# Replacements in an antibody Fv against a LysR-type protein

The target is an HTH lysR-type domain-containing protein from Streptomyces: MPDRPIDLDLRKVRYFVAVAERRHFGQAALALHVTQPALSRQVRQLEHDLRVELFTRSTRDVTLTLAGEQFLHDAKALLAAAEAAQDRARRISAGTTPWSSGSCWAPTSPWR

The starting Fv, numbered sequentially along each chain, is: VH: QVQLQESGPGLVAPSQSLSITCTVSGFPLTLYHMNWVRQPPGKGLEWLGMIKTNGYTTYNSALKSRLSISKDNSKSQVFLKMNSLHTDDTARYYCARRNFASLHYWGQGTTVTVSS VL: DIVLTQSPASLSASVGETVTITCRASGNIDEDLAWYQQKQGKSPQLLVYYAEFLADGVPSRFSGSGSGTQYSLKINSLQPDDFGSYYCQHFDEGYTFGGGTKLEIK

A model of the two together, with the target as the first chain:
Amino acid sequence: MPDRPIDLDLRKVRYFVAVAERRHFGQAALALHVTQPALSRQVRQLEHDLRVELFTRSTRDVTLTLAGEQFLHDAKALLAAAEAAQDRARRISAGTTPWSSGSCWAPTSPWR
Amino acid sequence: QVQLQESGPGLVAPSQSLSITCTVSGFPLTLYHMNWVRQPPGKGLEWLGMIKTNGYTTYNSALKSRLSISKDNSKSQVFLKMNSLHTDDTARYYCARRNFASLHYWGQGTTVTVSS
Amino acid sequence: DIVLTQSPASLSASVGETVTITCRASGNIDEDLAWYQQKQGKSPQLLVYYAEFLADGVPSRFSGSGSGTQYSLKINSLQPDDFGSYYCQHFDEGYTFGGGTKLEIK
Repeated sequence: MPDRPIDLDLRKVRYFVAVAERRHFGQAALALHVTQPALSRQVRQLEHDLRVELFTRSTRDVTLTLAGEQFLHDAKALLAAAEAAQDRARRISAGTTPWSSGSCWAPTSPWR
Repeated sequence: QVQLQESGPGLVAPSQSLSITCTVSGFPLTLYHMNWVRQPPGKGLEWLGMIKTNGYTTYNSALKSRLSISKDNSKSQVFLKMNSLHTDDTARYYCARRNFASLHYWGQGTTVTVSS
Repeated sequence: DIVLTQSPASLSASVGETVTITCRASGNIDEDLAWYQQKQGKSPQLLVYYAEFLADGVPSRFSGSGSGTQYSLKINSLQPDDFGSYYCQHFDEGYTFGGGTKLEIK
């Protein structure tokens, strides 16, 4: 029986990092090409999924909680690892030339 | 298990001071902001003030001059003091723990009656 | 200086009915709104936070919605245990509560 699933959505993590680095929801929304309400809802959903408050809810200032500061550090590492994995997979795929021929069962092809 | 329990004087004379202690268990006071809320008989909820994890306080502006909130992290206790009591201060007094800009855990409250 | 106005002030309903309670803010509160239930003689209990997220252990027949200045709490298939008072709440440097809605058995 699994004890606890991973509750992290990498898109929400990326949205969180964008807000945290800019200290501004509006500027982060512009950089991400999304609306500010959509961004805000995704960040709130991330906090709900983690059961952890990452930003202090007060007036107009965007401030990280202590948990938010630590999560920002970990979130950047997670996103970097995800990018590296994607890049490696894409390079391996690009390094093999797919063979597709109208005579198809040719065992070797000097093209592609 | 998270628990909060208020302990107060019950009956207090006008012009005197009120002191209430909230004793908590199941979490450290260094990680959560703590709040005081009161409810007069038959009326709604009124926020009194908050003490943050770092010890800084904020208060209801209408009551600020009469309120003082403090805590002892090692004893897991939060304290409310209110000076210059009026009969209108008769209420049930609650302590509550902040989560997500809301008050997730509440004590059972303690009733304080201000009467001459 | 946000003021929260709840309506109705009181409401009678039967078990099994669906009811909706509203909370209007005097200005945009950007979904920073919570709902509480208080049964007679008991402490308030959190139902909803961030306008729409259920607190742990709250039955799914409760739901919150709204944006801007207008918010609602909906209770589907009303149960006997749901009768009591309901409060909305906003946080901005401090907490503000609505005046409450009393839900009574018809």

Nothing here is measured; every structure and outcome is a computed prediction.

## VH F100Y and VL D56S/F91Y

The starting Fv is the first template, the best design so far. Its VH Phe100 packs against target Glu47, Arg51, Val52 and Glu53, VL Asp56 pairs with target Arg51, and VL Phe91 rests on target Arg57. Does the Fv bind better with VH F100Y and VL D56S/F91Y?

No, it is predicted to bind far worse. No reliable pose emerges, and the blame cannot be divided among the replacements.

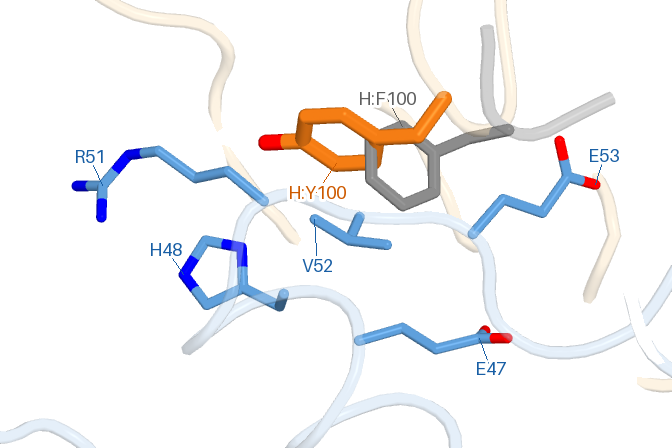
VH F100Y with target Glu47, His48, Arg51, Val52 and Glu53, showing the old side chain in gray, the new in orange and the target in blue. Dashes in these pictures mark polar contacts in a single prediction; some don't hold up in repeat predictions, and the text doesn't count them.

## VL Y49G

VL Tyr49, a framework residue, hydrogen-bonds to target His48. Is the Y49G mutant a stronger binder?

No, it is modelled as much weaker, with no dependable placement on the target. Glycine cannot supply that side-chain bond, and losing the ring probably leaves a gap beside CDR-L2.

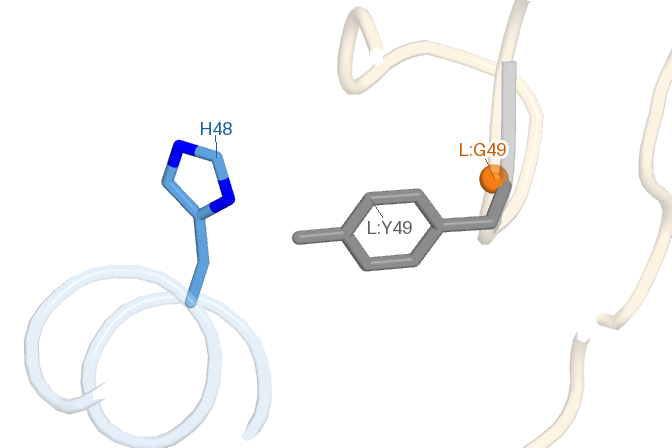
VL Y49G, laid onto the template's pose, with target His48.

## VL Y50D/E52K/D56Q

In CDR-L2, VL Tyr50 contacts target Arg44, Glu47 and Arg57, while VL Glu52 and Asp56 form salt bridges with target Arg41 and Arg51. Is Y50D/E52K/D56Q likely to strengthen binding?

No, it is expected to weaken binding greatly. The pose is uncertain, but removing a ring and the acids facing arginines plausibly spoils both shape and charge matching.

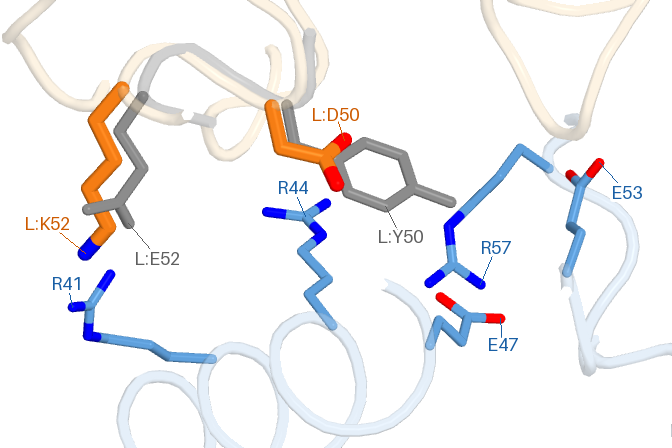
VL Y50D/E52K, laid onto the template's pose, with target Arg41, Arg44, Glu47 and Arg57.

## VL Y49I/Y50F/F91L

VL Tyr49 hydrogen-bonds to target His48, and VL Tyr50 to target Glu47 and Arg57, the arginine that VL Phe91 also touches. Does Y49I/Y50F/F91L weaken binding?

Yes, severely in the prediction, which finds no convincing complex. Both tyrosine hydroxyls are gone, and purely hydrophobic side chains may suit this polar surface poorly.

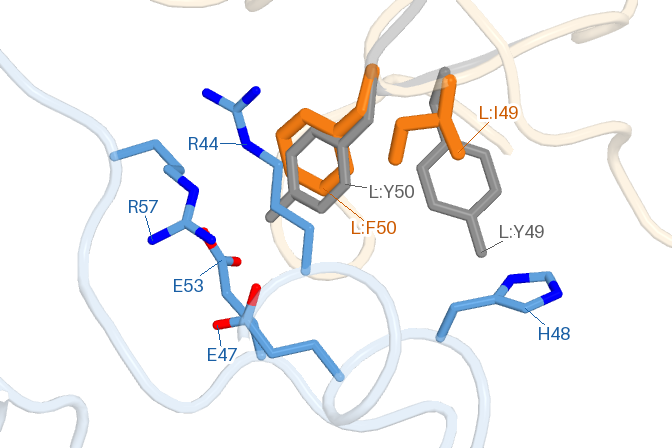
VL Y49I/Y50F, laid onto the template's pose, with target Arg44, Glu47, His48 and Arg57.

## VH R98F/A101G

In CDR-H3, VH Arg98 forms a salt bridge with target Glu53, and VH Ala101 lies against target Arg57. Is the binder improved by R98F/A101G?

It appears not; computed binding worsens sharply and the pose is unresolved. Phenylalanine cannot pair with an acid, and glycine may loosen the loop.

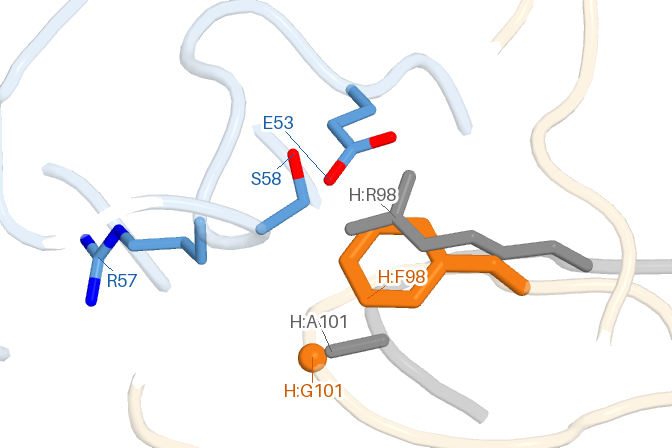
VH R98F/A101G with target Glu53, Arg57 and Ser58.

## VL D32V/L54Q

VL Asp32 in CDR-L1 forms a salt bridge with target Arg44, and VL Leu54 grazes target His48. Does the Fv bind better with D32V/L54Q?

No, predicted binding is about the same, so the template stays. VL Val32 has no steady contact, VL Gln54 still grazes the histidine, and VL Tyr50 loses its hydrogen bond to target Arg57. The lost interactions seem dispensable.

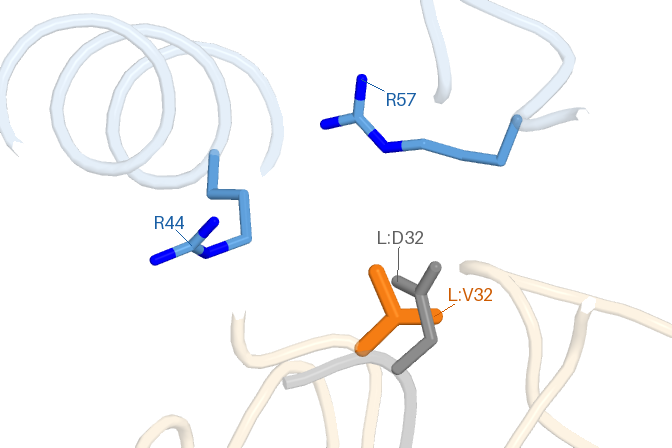
VL D32V with target Arg44 and Arg57.

## VL E31N

VL Glu31 also forms a salt bridge with target Arg44. Is the E31N mutant a stronger binder?

Yes, it is predicted to be stronger and becomes the template. VL Asn31 only brushes the arginine, so contacts do not explain the gain. A neutral amide may ease repulsion between the acids crowded at VL positions 30 to 32.

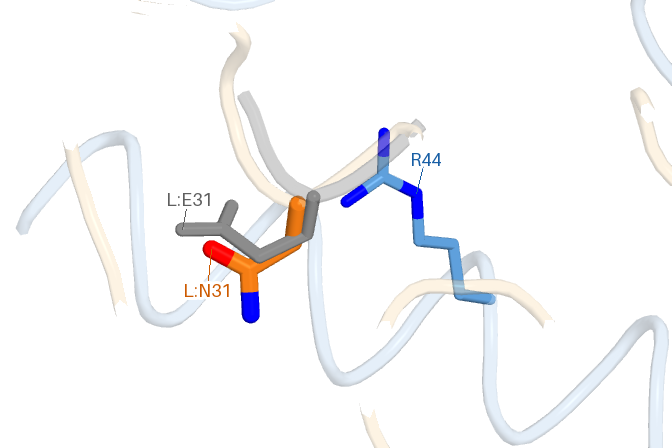
VL E31N with target Arg44.

## VH H33F/F100Y/H104E

VH His33 and His104 make no steady target contact, whereas VH Phe100 sits against target Glu47 and the loop from Arg51 to Glu53. Is H33F/F100Y/H104E likely to strengthen binding?

No, modelled binding is far weaker. Without a trustworthy pose, the cause stays open.

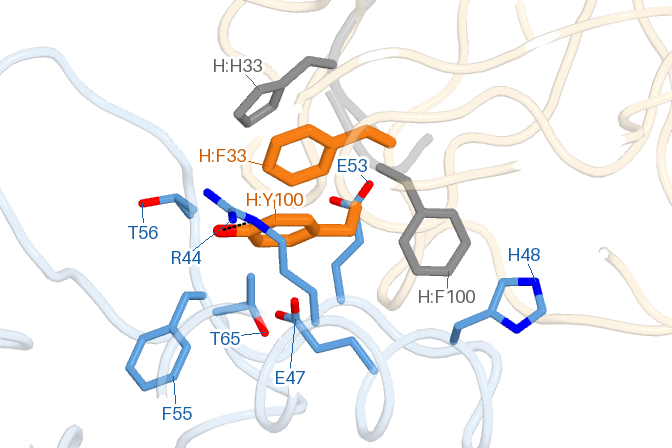
VH H33F/F100Y with target residues including Glu47, His48, Glu53 and Thr56.

## VH P28S/R98G and VL F53L

VH Pro28 has no lasting target contact, VH Arg98 pairs with target Glu53, and VL Phe53 covers Arg44, Gln45 and His48 on a target helix. Does VH P28S/R98G with VL F53L weaken binding?

Yes, the predicted loss is large, and no clear pose remains. Losing the salt bridge or the flat ring could each contribute.

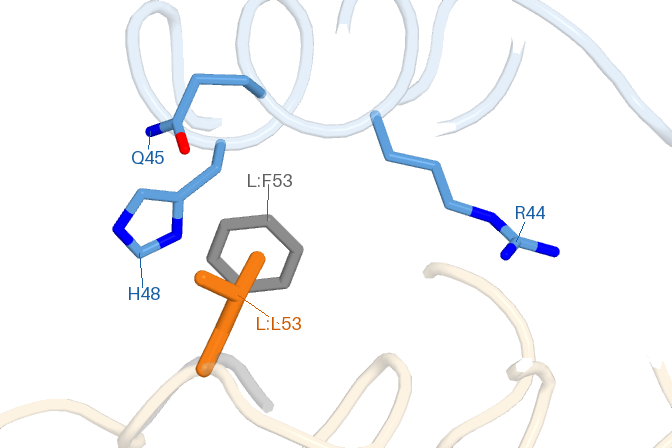
VL F53L, laid onto the template's pose, with target Arg44, Gln45 and His48.

## VH F100Y/S102A/H104E

VH Phe100 packs against target Glu47, Arg51, Val52 and Glu53, while VH Ser102 and His104 lack steady target contacts. Is the binder improved by F100Y/S102A/H104E?

It appears so; computed binding improves, and this mutant becomes the template. VH Tyr100 packs against target Arg51 and Val52, keeps its backbone bond to Glu53 and adds a hydrogen bond to the Arg51 backbone. VH Asn99 now bonds to the target Glu53 backbone, and VL Tyr50 gains packing against target Glu47.

A closer grip on the target loop may explain the gain. Tyrosine alone cannot take the credit, since it appears in two much poorer mutants, once alongside H104E.

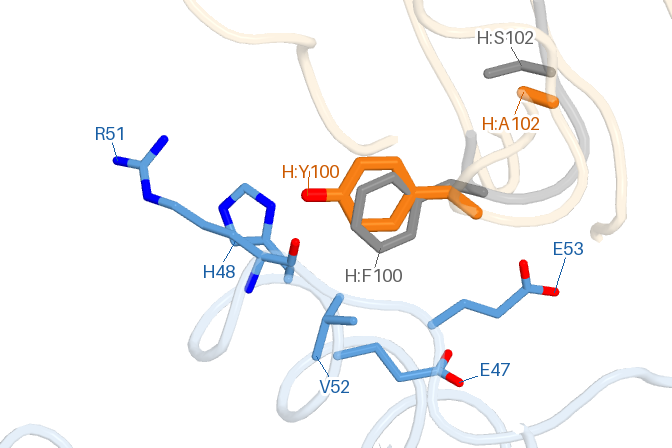
VH F100Y/S102A with target Glu47, His48, Arg51, Val52 and Glu53.

## VH L31S

VH Leu31 in CDR-H1 rests against target Leu66. Is the L31S mutant a stronger binder?

No, it is expected to be much weaker, and its placement is unreliable. Small, polar serine probably cannot replace the hydrophobic contact between the leucines.

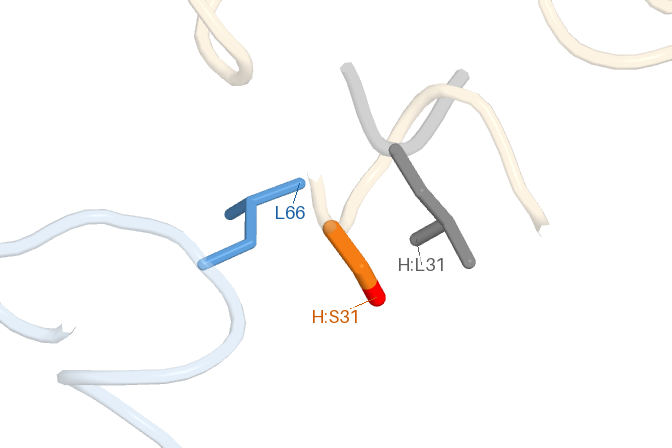
VH L31S with target Leu66.

## VH N99L and VL D30T/D56I

VH Asn99 bonds to the target Glu53 backbone, the backbone of VL Asp30 bonds to target Arg44, and VL Asp56 pairs with target Arg51. Is VH N99L with VL D30T/D56I a stronger binder?

No, it is far weaker in the prediction, with no settled pose. Leucine and isoleucine cannot reproduce the polar side-chain contacts with the target loop, which may be the cause.

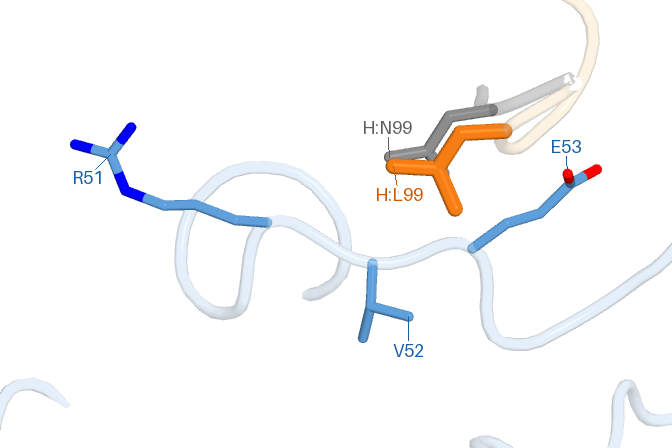
VH N99L, laid onto the template's pose, with target Arg51, Val52 and Glu53.

## VH H33F and VL G94K

VH His33 skims target Thr56, and VL Gly94 in CDR-L3 has no steady contact. Is VH H33F with VL G94K likely to strengthen binding?

Yes, stronger binding is predicted, and both replacements join the template. VH Phe33 still only skims the threonine and VL Lys94 finds no steady partner, so their contacts offer no explanation. H33F also appears in an earlier, much poorer mutant, so the accompanying replacements seem to matter.

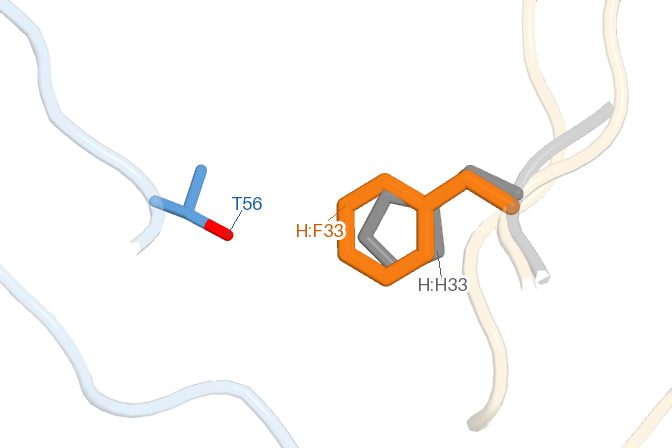
VH H33F with target Thr56.

## VL D30N/F53H

VL Asp30 bonds through its backbone to target Arg44, and VL Phe53 lies across target Arg44, Gln45 and His48. Does D30N/F53H weaken binding?

Yes, modelled binding falls. VL Asn30 keeps the backbone bond, but VL His53 packs only against target His48, and VL Tyr49 loses its packing there. Reduced coverage of the helix is a likely cause, though D30N may contribute.

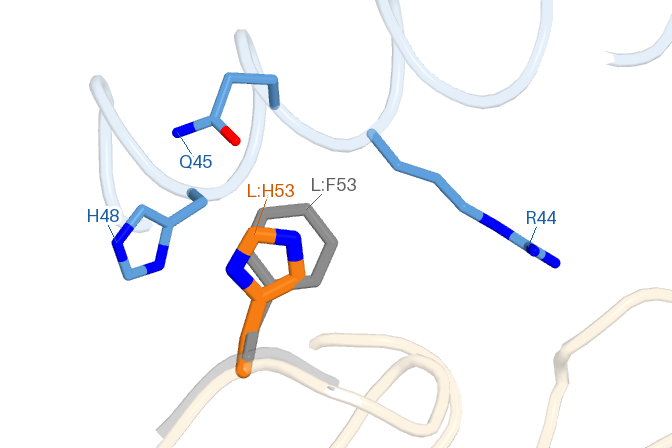
VL F53H with target Arg44, Gln45 and His48.

## VH R98H and VL D30N/D56G

VH Arg98 and VL Asp56 form salt bridges with target Glu53 and Arg51, and the VL Asp30 backbone bonds to target Arg44. Is the binder improved by VH R98H and VL D30N/D56G?

It appears not; predicted binding worsens greatly. VH His98 manages a hydrogen bond to target Glu53, VL Gly56 loses contact, and VL Asn30 keeps its bond. VH Asn99 also loses its bond to the target Arg51 backbone, and VL Asp92 its packing against target Ser58. A regained salt bridge from VL Asp32 to target Arg44 apparently cannot offset those lost at the loop.

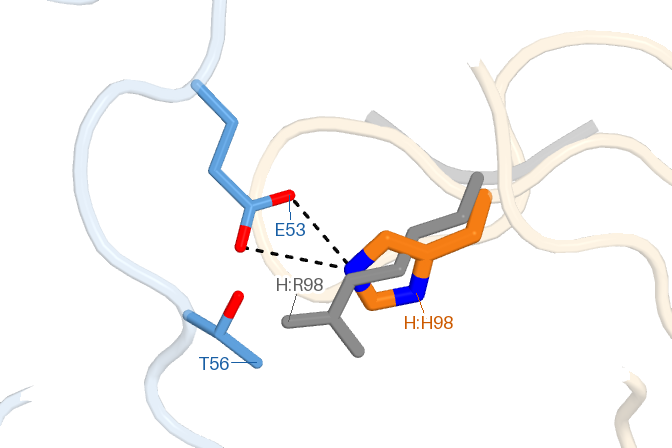
VH R98H with target Glu53 and Thr56.

## VH L31N/Y100W and VL D32Y

VH Leu31 packs against target Leu66, VH Tyr100 holds target Arg51, Val52 and Glu53, and VL Asp32 now only grazes target Arg44. Does the Fv bind better with VH L31N/Y100W and VL D32Y?

No, computed binding is far worse, and the pose shifts. VH Asn31 hardly reaches target Leu66, and VH Trp100 retains only packing against target Arg51. VL Tyr32 meets target Arg57, but VL Asp92 and Glu93 stop packing against target Ser58. The bulkier rings may displace the Fv while its hydrophobic anchor weakens.

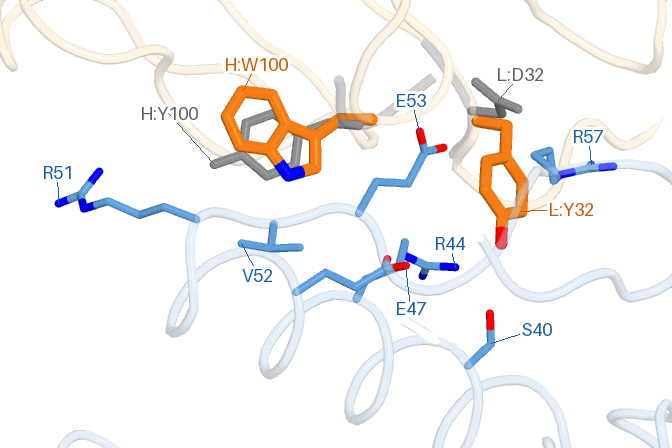
VH Y100W and VL D32Y with target residues including Arg44, Arg51, Val52, Glu53 and Arg57.

## VL D30P

VL Asp30 reaches target Arg44 through its backbone. Is the D30P mutant a stronger binder?

No, it is predicted to be weaker. VL Pro30 keeps that bond and VL Asp32 regains its salt bridge to the same arginine, so contacts do not account for the loss. Proline may strain CDR-L1.

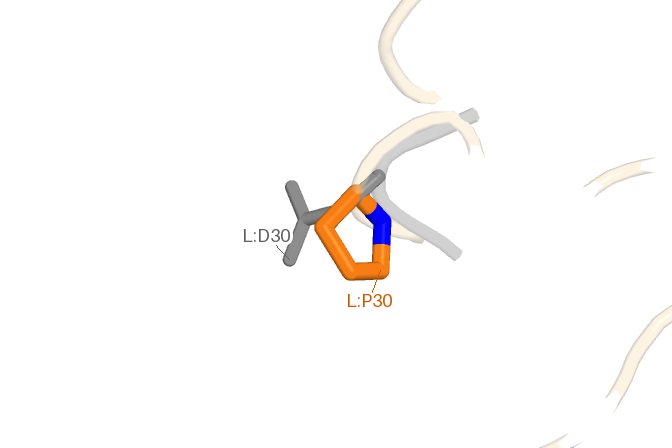
VL D30P, with no target residue close enough to draw.

## VH H33F/F100Y/S102A/H104E and VL E31N/G94K

The best design carries these replacements and is predicted to bind far better than the start, with a confidently modelled interface: VH: QVQLQESGPGLVAPSQSLSITCTVSGFPLTLYFMNWVRQPPGKGLEWLGMIKTNGYTTYNSALKSRLSISKDNSKSQVFLKMNSLHTDDTARYYCARRNYAALEYWGQGTTVTVSS VL: DIVLTQSPASLSASVGETVTITCRASGNIDNDLAWYQQKQGKSPQLLVYYAEFLADGVPSRFSGSGSGTQYSLKINSLQPDDFGSYYCQHFDEKYTFGGGTKLEIK

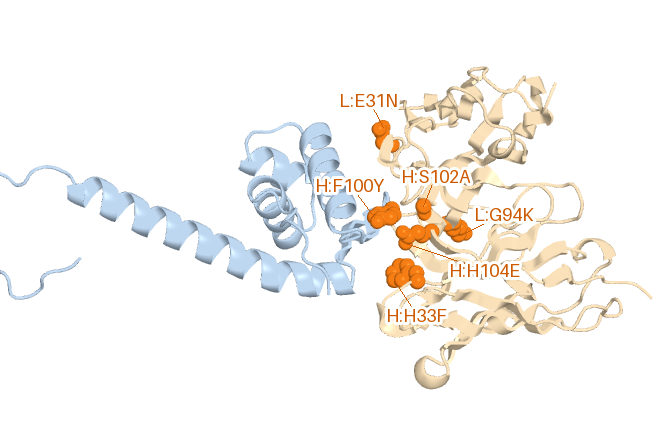
The final complex, with the target pale blue, the binder pale orange and the side chains that differ from the start as orange spheres.

## What does this target want from a binder?

At the target loop from Arg51 to Glu53, the predictions favor complementary charges, with VH Arg98 facing Glu53 and VL Asp56 facing Arg51. VH Asn99 and Tyr100 add hydrogen bonds to the loop's backbone, though the tyrosine is favored here only alongside VH Ala102 and Glu104.

Along the target helix from Arg41 to His48, they favor aromatic VL Tyr49, Tyr50 and Phe53, with acidic VL Glu52 opposite Arg41. Target Leu66 suits hydrophobic VH Leu31, while polar VL Asp92 and Glu93 meet target Ser58 and Thr59. Of these contacts, VL Tyr49 and VH Leu31 have the clearest support, because each is replaced on its own.

Extra acids near target Arg44 seem unnecessary, and neutral asparagine is preferred to glutamate at VL position 31. The predictions disfavor proline at VL position 30, a small polar residue against target Leu66, and combinations that strip rings from the helix or remove the charge pairs at the loop.